Biochemist: An exposed isoleucine at the end of a helix marks this site on SdhE, the FAD assembly factor from Pseudovibrio.

The target is: MMDQSAQREDQNKNNAMDNRRKRIIFRCHHRGMKEMDIMLGGYVEKHIAQMDDGELDELEVFLQHHDQDLFSWFIGTKPVPDEANTELFQKILNYYKDKTET

The starting nanobody is: QVQLQESGGGLVQAGGSLKLSCTASGLKRKLNGMGWFRQIARKKREFVASILILFDHTNYLDSVKGRFIISRDDAKNTLYLQMNSLKPEDTAVYYCAAKYGIDGPTRAEGYDYWGQGTQVTVSS

The two are predicted to dock like this:
């Protein structure tokens, strides 16, 4: 006695595109500020496949910051406030501080 | 191993223009930051202009904004500084600087490689 409904749902789930990750990638490439499109778009293209749900939660909160603030924090023209100085912020910052050709 | 060579300095009358060039060689990987600094004898190097190459994002010292234009030619690995409406207070040795990272684009401490400098003298 096999549950074919559960098997088909699992296969559909495995074959379905991850809409959450797709939406995040799209939002990172379409921020409206070219510097942040490049920076966040590039980061998520490289890393989003390896991010767990908790990291994706943090990323979605992170993306709510205004781009002018984010860019100023990343390049060091304004100090990053404590509430934005998250582990994710530091990972993105470090990815770009000594970036080699990819 | 990275070498920066400036050129284009000289003597010019106030109100005149000069275009500085800086050619990078010996690159092992893509530079992300380049800039110009200037120094009057025995004074601290002063930031003038920079570009973050990845973003095509420019920064300028307030007193040169609107008069100086930083630009670059990727094919030649060359950075330019077009200096217009020059004033006697712009007289200095101008240094080209470069870095791999994106942070600290207006601070001398953020730059890893430096040229030998080119003299700009603006007479009254």
């Amino acid at each position: 006695m096999m549950d074919q409904s559960a098997q088909r749902e699992d296969q559909n789930k495995n074959n379905a595109m991850d809409n959450r990750r797709k939406r995040i990638i799209f939002r990172c490439h379409h921020r409206g500020m070219k510097e942040m499109d490049i920076m966040l778009g590039g980061y998520v293209e490289k890393h989003i496949a390896q991010m767990d749900d908790g990291e994706l939660d943090e990323l979605e909160v992170f993306l709510q910051h205004h781009d002018q603030d984010l860019f100023s924090w990343f390049i060091g023209t304004k100090p990053v406030p404590d509430e934005a100085n998250t582990e994710l912020f530091q990972k993105i910052l470090n990815y770009y501080k000594d970036k080699t050709e990819t | 191993q990275v070498q920066l060579q400036e050129s284009g300095g000289g003597l010019v009358q106030a109100g005149g223009s000069l275009k500085l060039s800086c050619t990078a060689s010996g690159l092992k990987r893509k530079l992300n930051g380049m800039g110009w600094f200037r120094q009057i004898a025995r004074k601290k190097r002063e930031f003038v202009a920079s570009i973050l190459i990845l973003f095509d994002h420019t920064n300028y010292l307030d007193s040169v904004k609107g008069r100086f234009i930083i630009s670059r030619d990727d094919a030649k690995n060359t950075l330019y500084l077009q200096m217009n409406s020059l004033k006697p207070e712009d007289t200095a040795v101008y240094y080209c600087a470069a870095k791999y990272g994106i942070d600290g684009p207006t601070r001398a401490e953020g730059y890893d490689y430096w040229g030998q400098g080119t003299q700009v003298t603006v007479s009254s």

How do they meet?

Structural biologist: Every verdict on binding comes from a calculation on a predicted structure, so neither structures nor outcomes are measured. Numbering is sequential along each chain, with no antibody scheme. That isoleucine, target I75, touches binder L52 and P105 and shares a backbone hydrogen bond with binder G104. In CDR2, L54 and F55 together cover target E35, I38, M39, F71 and Y96, while CDR1 reaches the target's C-terminal tail.

Biochemist: What does the binder swap D103R do?

Structural biologist: D103, in CDR3, rests against target K97. The swap is predicted to be advantageous, and this design becomes the parent for further swaps. The arginine hydrogen-bonds to the backbone of target W73 and F74 and lies against I75 and L93. Its long side chain probably delivers hydrogen-bond donors to carbonyls near the helix end, which aspartate cannot do.

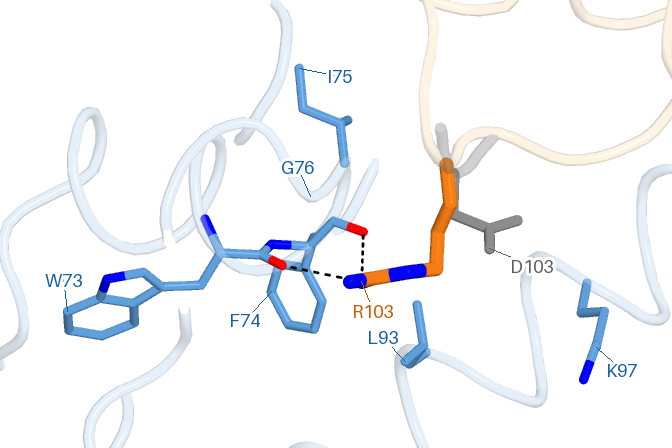
D103R, with the old side chain gray, the new one orange and target residues, including W73, F74, I75 and L93, blue. Here and below, any dashes link polar atoms that lie close in one sampled model; the discussion ignores those that don't recur across predictions.

Biochemist: How about N32D/F55I?

Structural biologist: Binder N32 touches target T100, and F55 spans target E35, I38, M39 and F71. The pair is a predicted loss, so the parent stays. D32 has no stable contact, and I55 misses target M39. The smaller side chain may cover the patch less well, though either swap could be responsible.

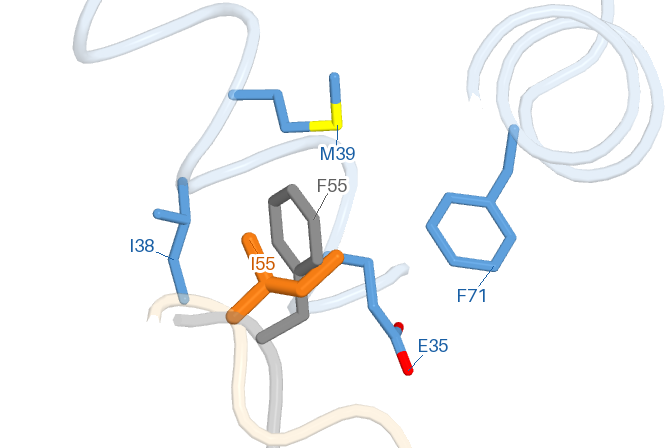
F55I beside target E35, I38, M39 and F71.

Biochemist: And K30S/N32L/L54M/I102W?

Structural biologist: Binder K30 grazes the target's tail, N32 meets target T100, L54 target I38 and Y96, and I102 target I75. This design is much less likely to bind, by the model, and is dropped. It has no reliable placement, so crowding by the tryptophan is only a guess.

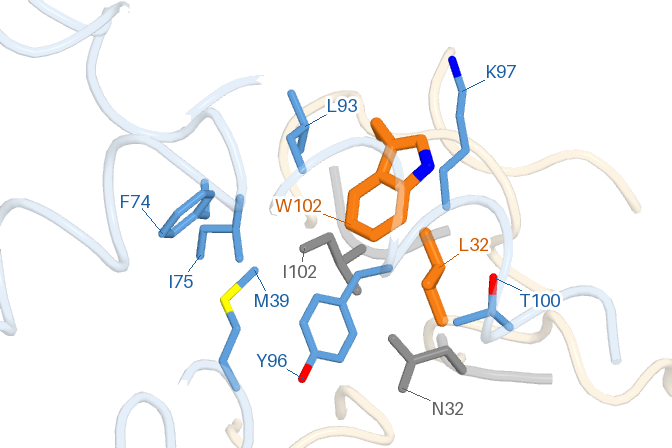
I102W and N32L laid onto the parent's pose, near target I75, Y96 and T100.

Biochemist: What happens with L52I/F55W/I102T/R103V?

Structural biologist: Binder L52, I102 and R103 all touch target I75, and F55 covers the patch around target M39. The calculation strongly disfavors the combination and cannot settle on a complex. Valine cannot make arginine's side-chain hydrogen bonds, which may be part of the cause.

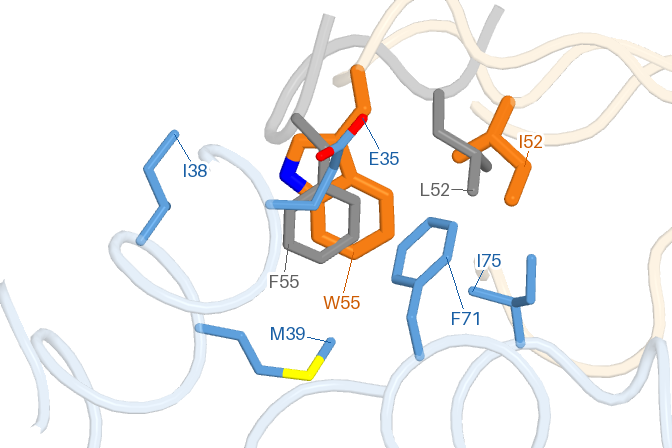
F55W and L52I with target E35, I38, M39, F71 and I75.

Biochemist: On the same parent, what about L52K/I102K/R103K/P105T?

Structural biologist: The old residues all lie against target I75, with P105 also touching target T77. It is a large predicted loss, with no trustworthy pose. Ringing a hydrophobic residue with lysines plausibly costs packing and brings like charges together.

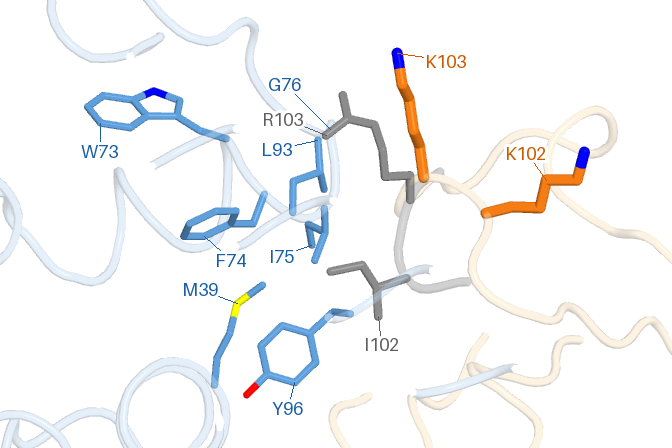
I102K and R103K laid onto the parent's pose, near target W73, F74, I75 and Y96.

Biochemist: What does R29P do in CDR1?

Structural biologist: R29 forms a salt bridge with target E101 and touches target T102. Proline is predicted to be tolerated, without a gain, so the parent keeps arginine. P29 makes no lasting contact, suggesting that this salt bridge to the tail is worth little.

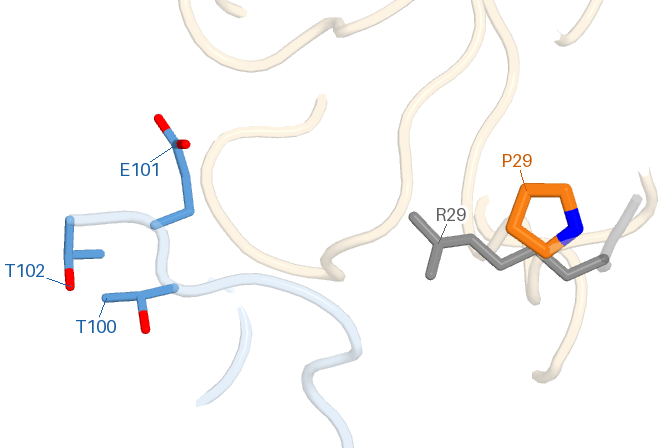
R29P beside target T100, E101 and T102.

Biochemist: And H57Y/K99A/I102L/G104F?

Structural biologist: Binder H57 hydrogen-bonds to target E35 and touches F71. Binder K99 has no regular partner, while I102 touches target I75 and G104 bonds to its backbone. The set is favored by the calculation and becomes the parent. The pose shifts: Y57 meets target F71 and I75, L102 meets target M39 and Y96, and F104 keeps the backbone bond while covering target G76. A99 stays out of contact, and binder N32 gains a hydrogen bond to the backbone of target Y96. Better hydrophobic coverage may explain it, but no single swap can take the credit.

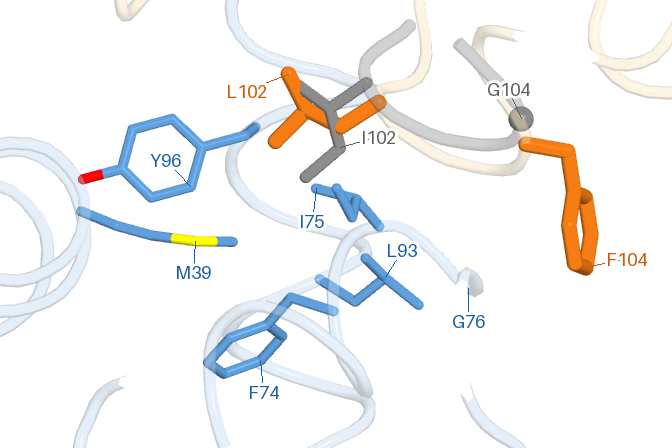
I102L and G104F among target M39, I75, G76 and Y96.

Biochemist: What about G33N?

Structural biologist: Binder G33 has no persistent contact with the target. The swap is neutral in the prediction and is not kept. Asparagine finds no partner either, presumably because it lies outside the interface.

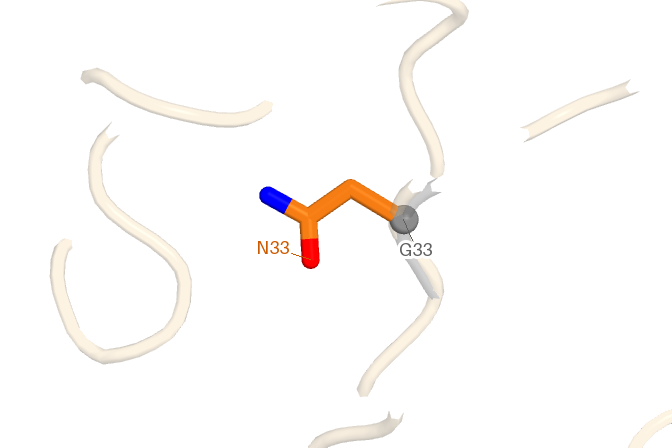
G33N, with no target residue near enough to be drawn.

Biochemist: How does K28T/L52I fare?

Structural biologist: Binder K28 only brushes target T100, and L52 sits on target I75. This is a predicted gain, and both swaps are carried forward. Their own contacts are unchanged and don't explain it. Elsewhere, binder K30 gains a backbone hydrogen bond with target K99, and L102 reaches target F74 and I75, so the loops may settle differently.

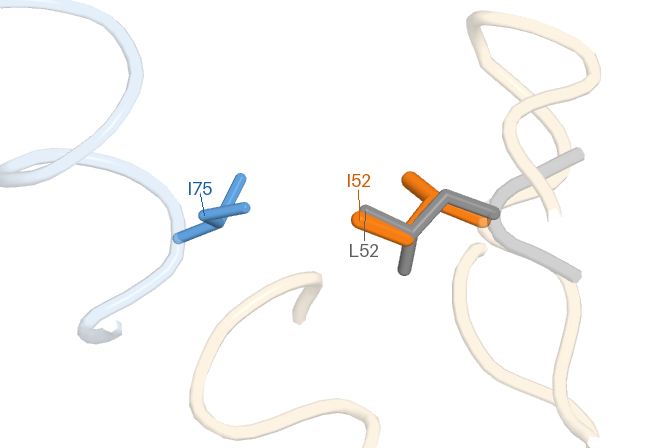
L52I against target I75.

Biochemist: And N32V/I52P/L54Y/F55A?

Structural biologist: Binder N32 bonds to the backbone of target Y96, I52 touches target I75, and L54 target I38 and Y96. F55 covers its usual patch, with a backbone hydrogen bond to target K34. The swaps are predicted to be severely damaging, and no dependable pose emerges. Alanine removes a broad contact surface and proline may distort CDR2, but their effects cannot be separated.

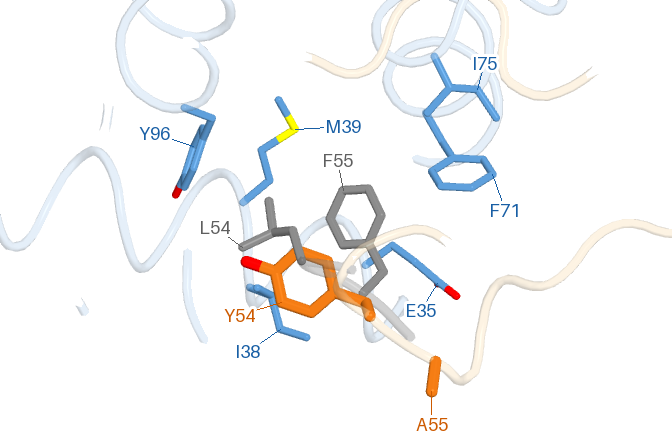
F55A and L54Y laid onto the parent's pose, near target I38, M39, F71 and Y96.

Biochemist: What about G101Q alone?

Structural biologist: G101, in CDR3, just skims target K97. Glutamine makes the design far less likely to bind, by the model, which cannot place it with confidence. The loop may need a backbone shape that favors glycine, or may lack room for a side chain.

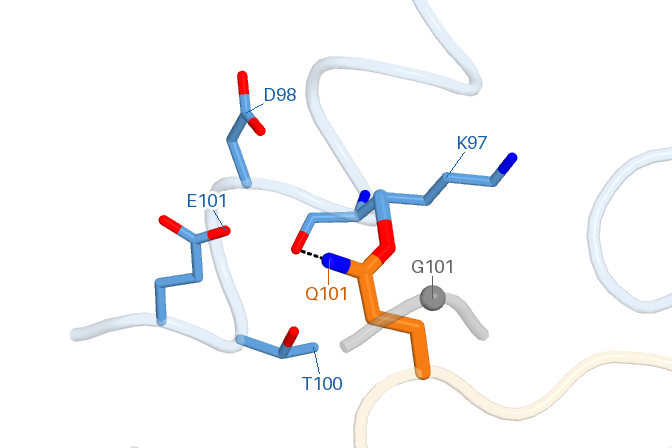
G101Q near target K97, D98, T100 and E101.

Biochemist: And K30I?

Structural biologist: Binder K30 holds target K99 through a backbone-to-backbone hydrogen bond. Isoleucine is predicted to be advantageous and joins the parent. It keeps that bond and adds packing along target K99, T100, E101 and T102, although binder L102 loses target F74. A branched, nonpolar side chain probably gives the tail a better surface to rest on than flexible lysine does.

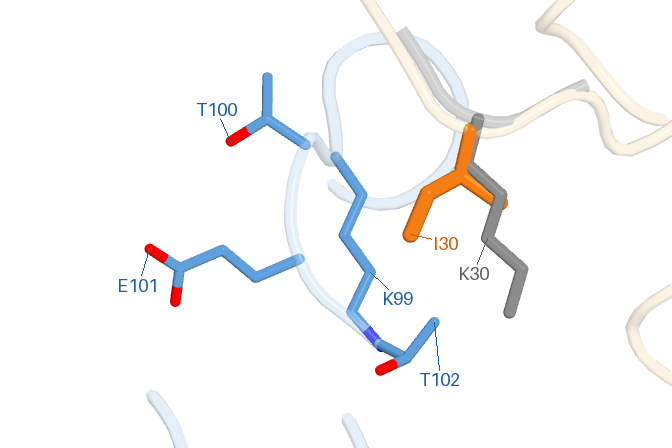
K30I alongside target K99, T100, E101 and T102.

Biochemist: What does L54F do?

Structural biologist: Binder L54 nestles against target I38 and Y96. The calculation heavily disfavors phenylalanine, so leucine stays. The ring touches the same residues, but binder R29 loses its salt bridge to target D98 and its bond to the K97 backbone. The extra bulk may nudge CDR1 away from that helix.

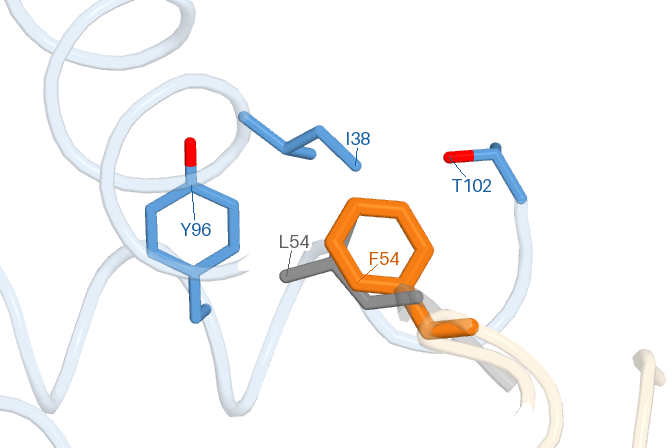
L54F with target I38, Y96 and T102.

Biochemist: How about G101D?

Structural biologist: Again, the glycine has only a glancing contact with target K97. The result is a large predicted loss, without a credible pose. Aspartate might have paired with that lysine, yet it fares like glutamine, which points to space or backbone shape more than charge.

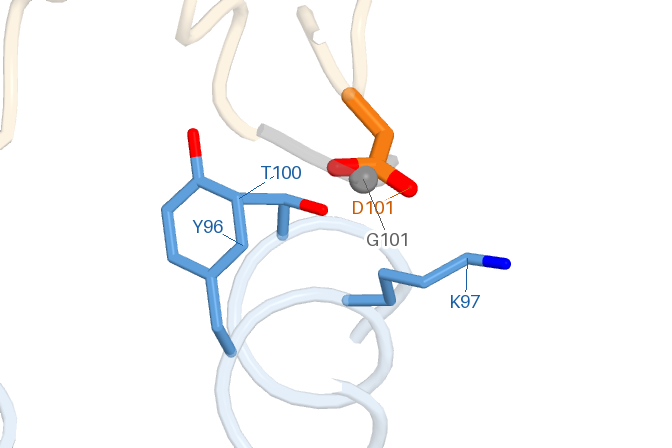
G101D near target Y96, K97 and T100.

Biochemist: And I30L/Y57S?

Structural biologist: Binder I30 lines the target's tail from K99 to T102, and Y57 leans on target F71. Together the swaps are predicted to be very damaging, leaving the placement uncertain. Serine gives up an aromatic contact and leucine may fit the tail differently; either could matter.

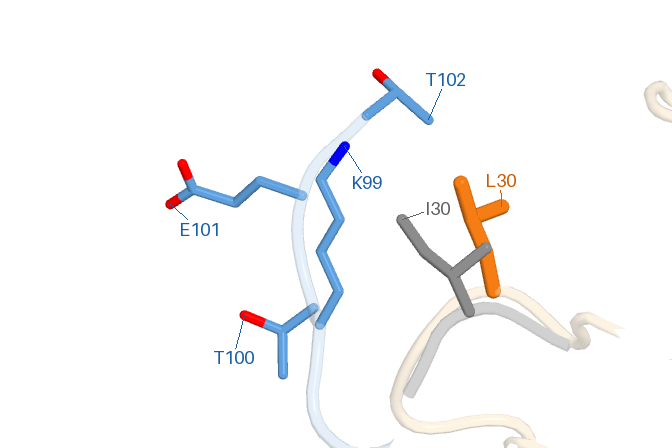
I30L laid onto the parent's pose, beside target K99, T100, E101 and T102.

Biochemist: What happens with R103I/F104Q?

Structural biologist: Binder R103 bonds to the backbone of target W73 and F74 and touches L93; F104 bonds to target I75 and covers G76. The design is strongly disfavored by the calculation. I103 hardly reaches target I75, and Q104 touches target I75 and G76 without the backbone bond. Losing the hydrogen bonds around this helix end is the likely cost.

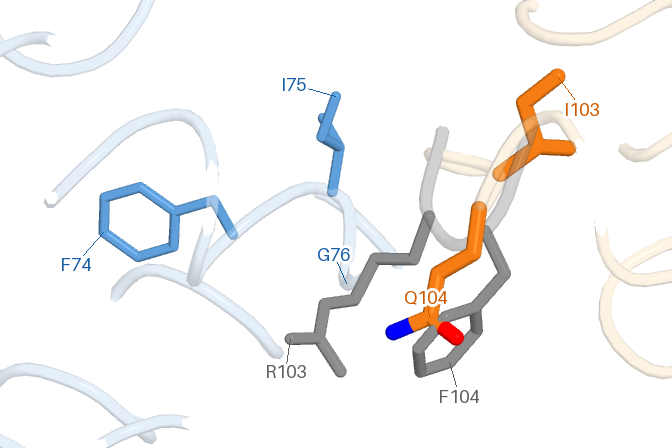
R103I and F104Q near target F74, I75 and G76, with the parent laid onto the new pose.

Biochemist: And L54S?

Structural biologist: That is the leucine against target I38 and Y96. With serine, the model finds binding much less likely and offers no firm pose. Serine is probably too small and polar for this surface. Taken with phenylalanine, it suggests that both size and hydrophobicity matter.

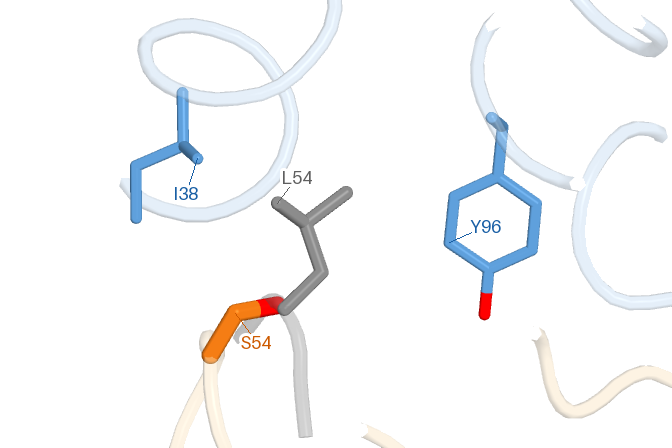
L54S beside target I38 and Y96.

Biochemist: What about R29Y/I30F/F55W/R103Y?

Structural biologist: Binder R29 engages target K97 and D98, I30 the tail, F55 the patch around target M39, and R103 the backbone of target W73 and F74. This is a heavy predicted loss, with no convincing complex to inspect. The larger rings may not fit, and tyrosine is unlikely to reproduce arginine's bonds.

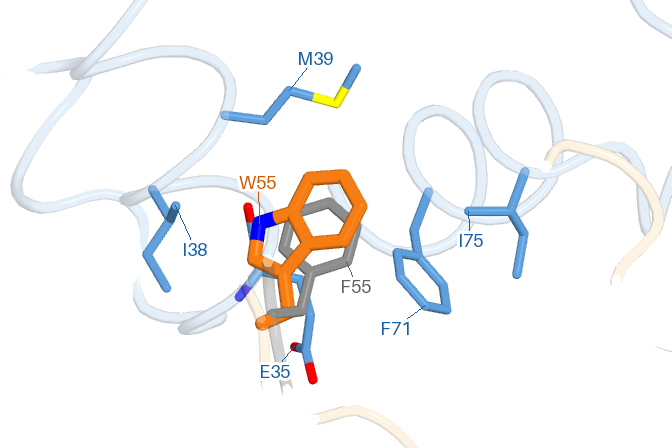
F55W laid onto the parent's pose, near target E35, I38, M39 and F71.

Biochemist: And R103V alone?

Structural biologist: Besides those backbone bonds, R103 presses on target F74 and L93. Valine is predicted to be highly damaging and is not kept. It has no stable target contact, and binder R29 and I30 lose their hydrogen bonds to target K97 and K99. Binder L102 gains a backbone bond to target Y96, apparently too little to compensate. This single swap supports reading the arginine as an anchor.

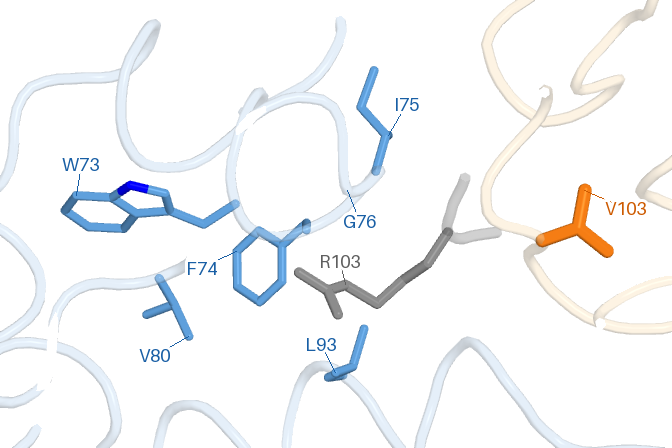
R103V among target W73, F74, I75 and L93.

Biochemist: Which design comes out best overall?

Structural biologist: The parent carrying K28T/K30I/L52I/H57Y/K99A/I102L/D103R/G104F. It is far more likely to bind than the start, by the model, and its interface is predicted with confidence.

Its sequence is: QVQLQESGGGLVQAGGSLKLSCTASGLTRILNGMGWFRQIARKKREFVASIIILFDYTNYLDSVKGRFIISRDDAKNTLYLQMNSLKPEDTAVYYCAAAYGLRFPTRAEGYDYWGQGTQVTVSS

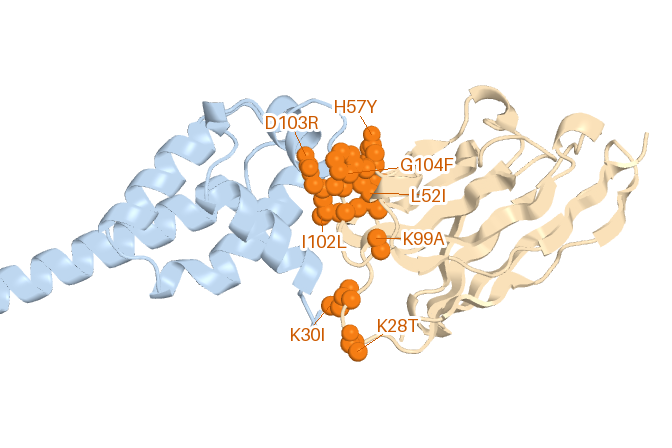
The whole final complex, with the target pale blue, the binder pale orange and the side chains that differ from the start as orange spheres.

Biochemist: So what does this target want from a binder?

Structural biologist: The predictions favor arginine at binder position 103, bonding to the backbone of target W73 and F74, and a backbone bond from position 104 to target I75. Around I75 they favor nonpolar binder residues: I52, L102 and P105. In CDR2 they prefer leucine at 54, against target I38 and Y96, and phenylalanine at 55, across target E35, I38, M39 and F71. In CDR1, isoleucine at 30 suits the target's tail. Support for binder I52, F55, Y57, L102, F104 and P105 comes only from combined swaps, so those choices are less certain.

The predictions argue against replacing binder G101 with glutamine or aspartate, making 54 aromatic or small and polar, shortening 103 to a branched hydrophobe, and clustering lysines around target I75.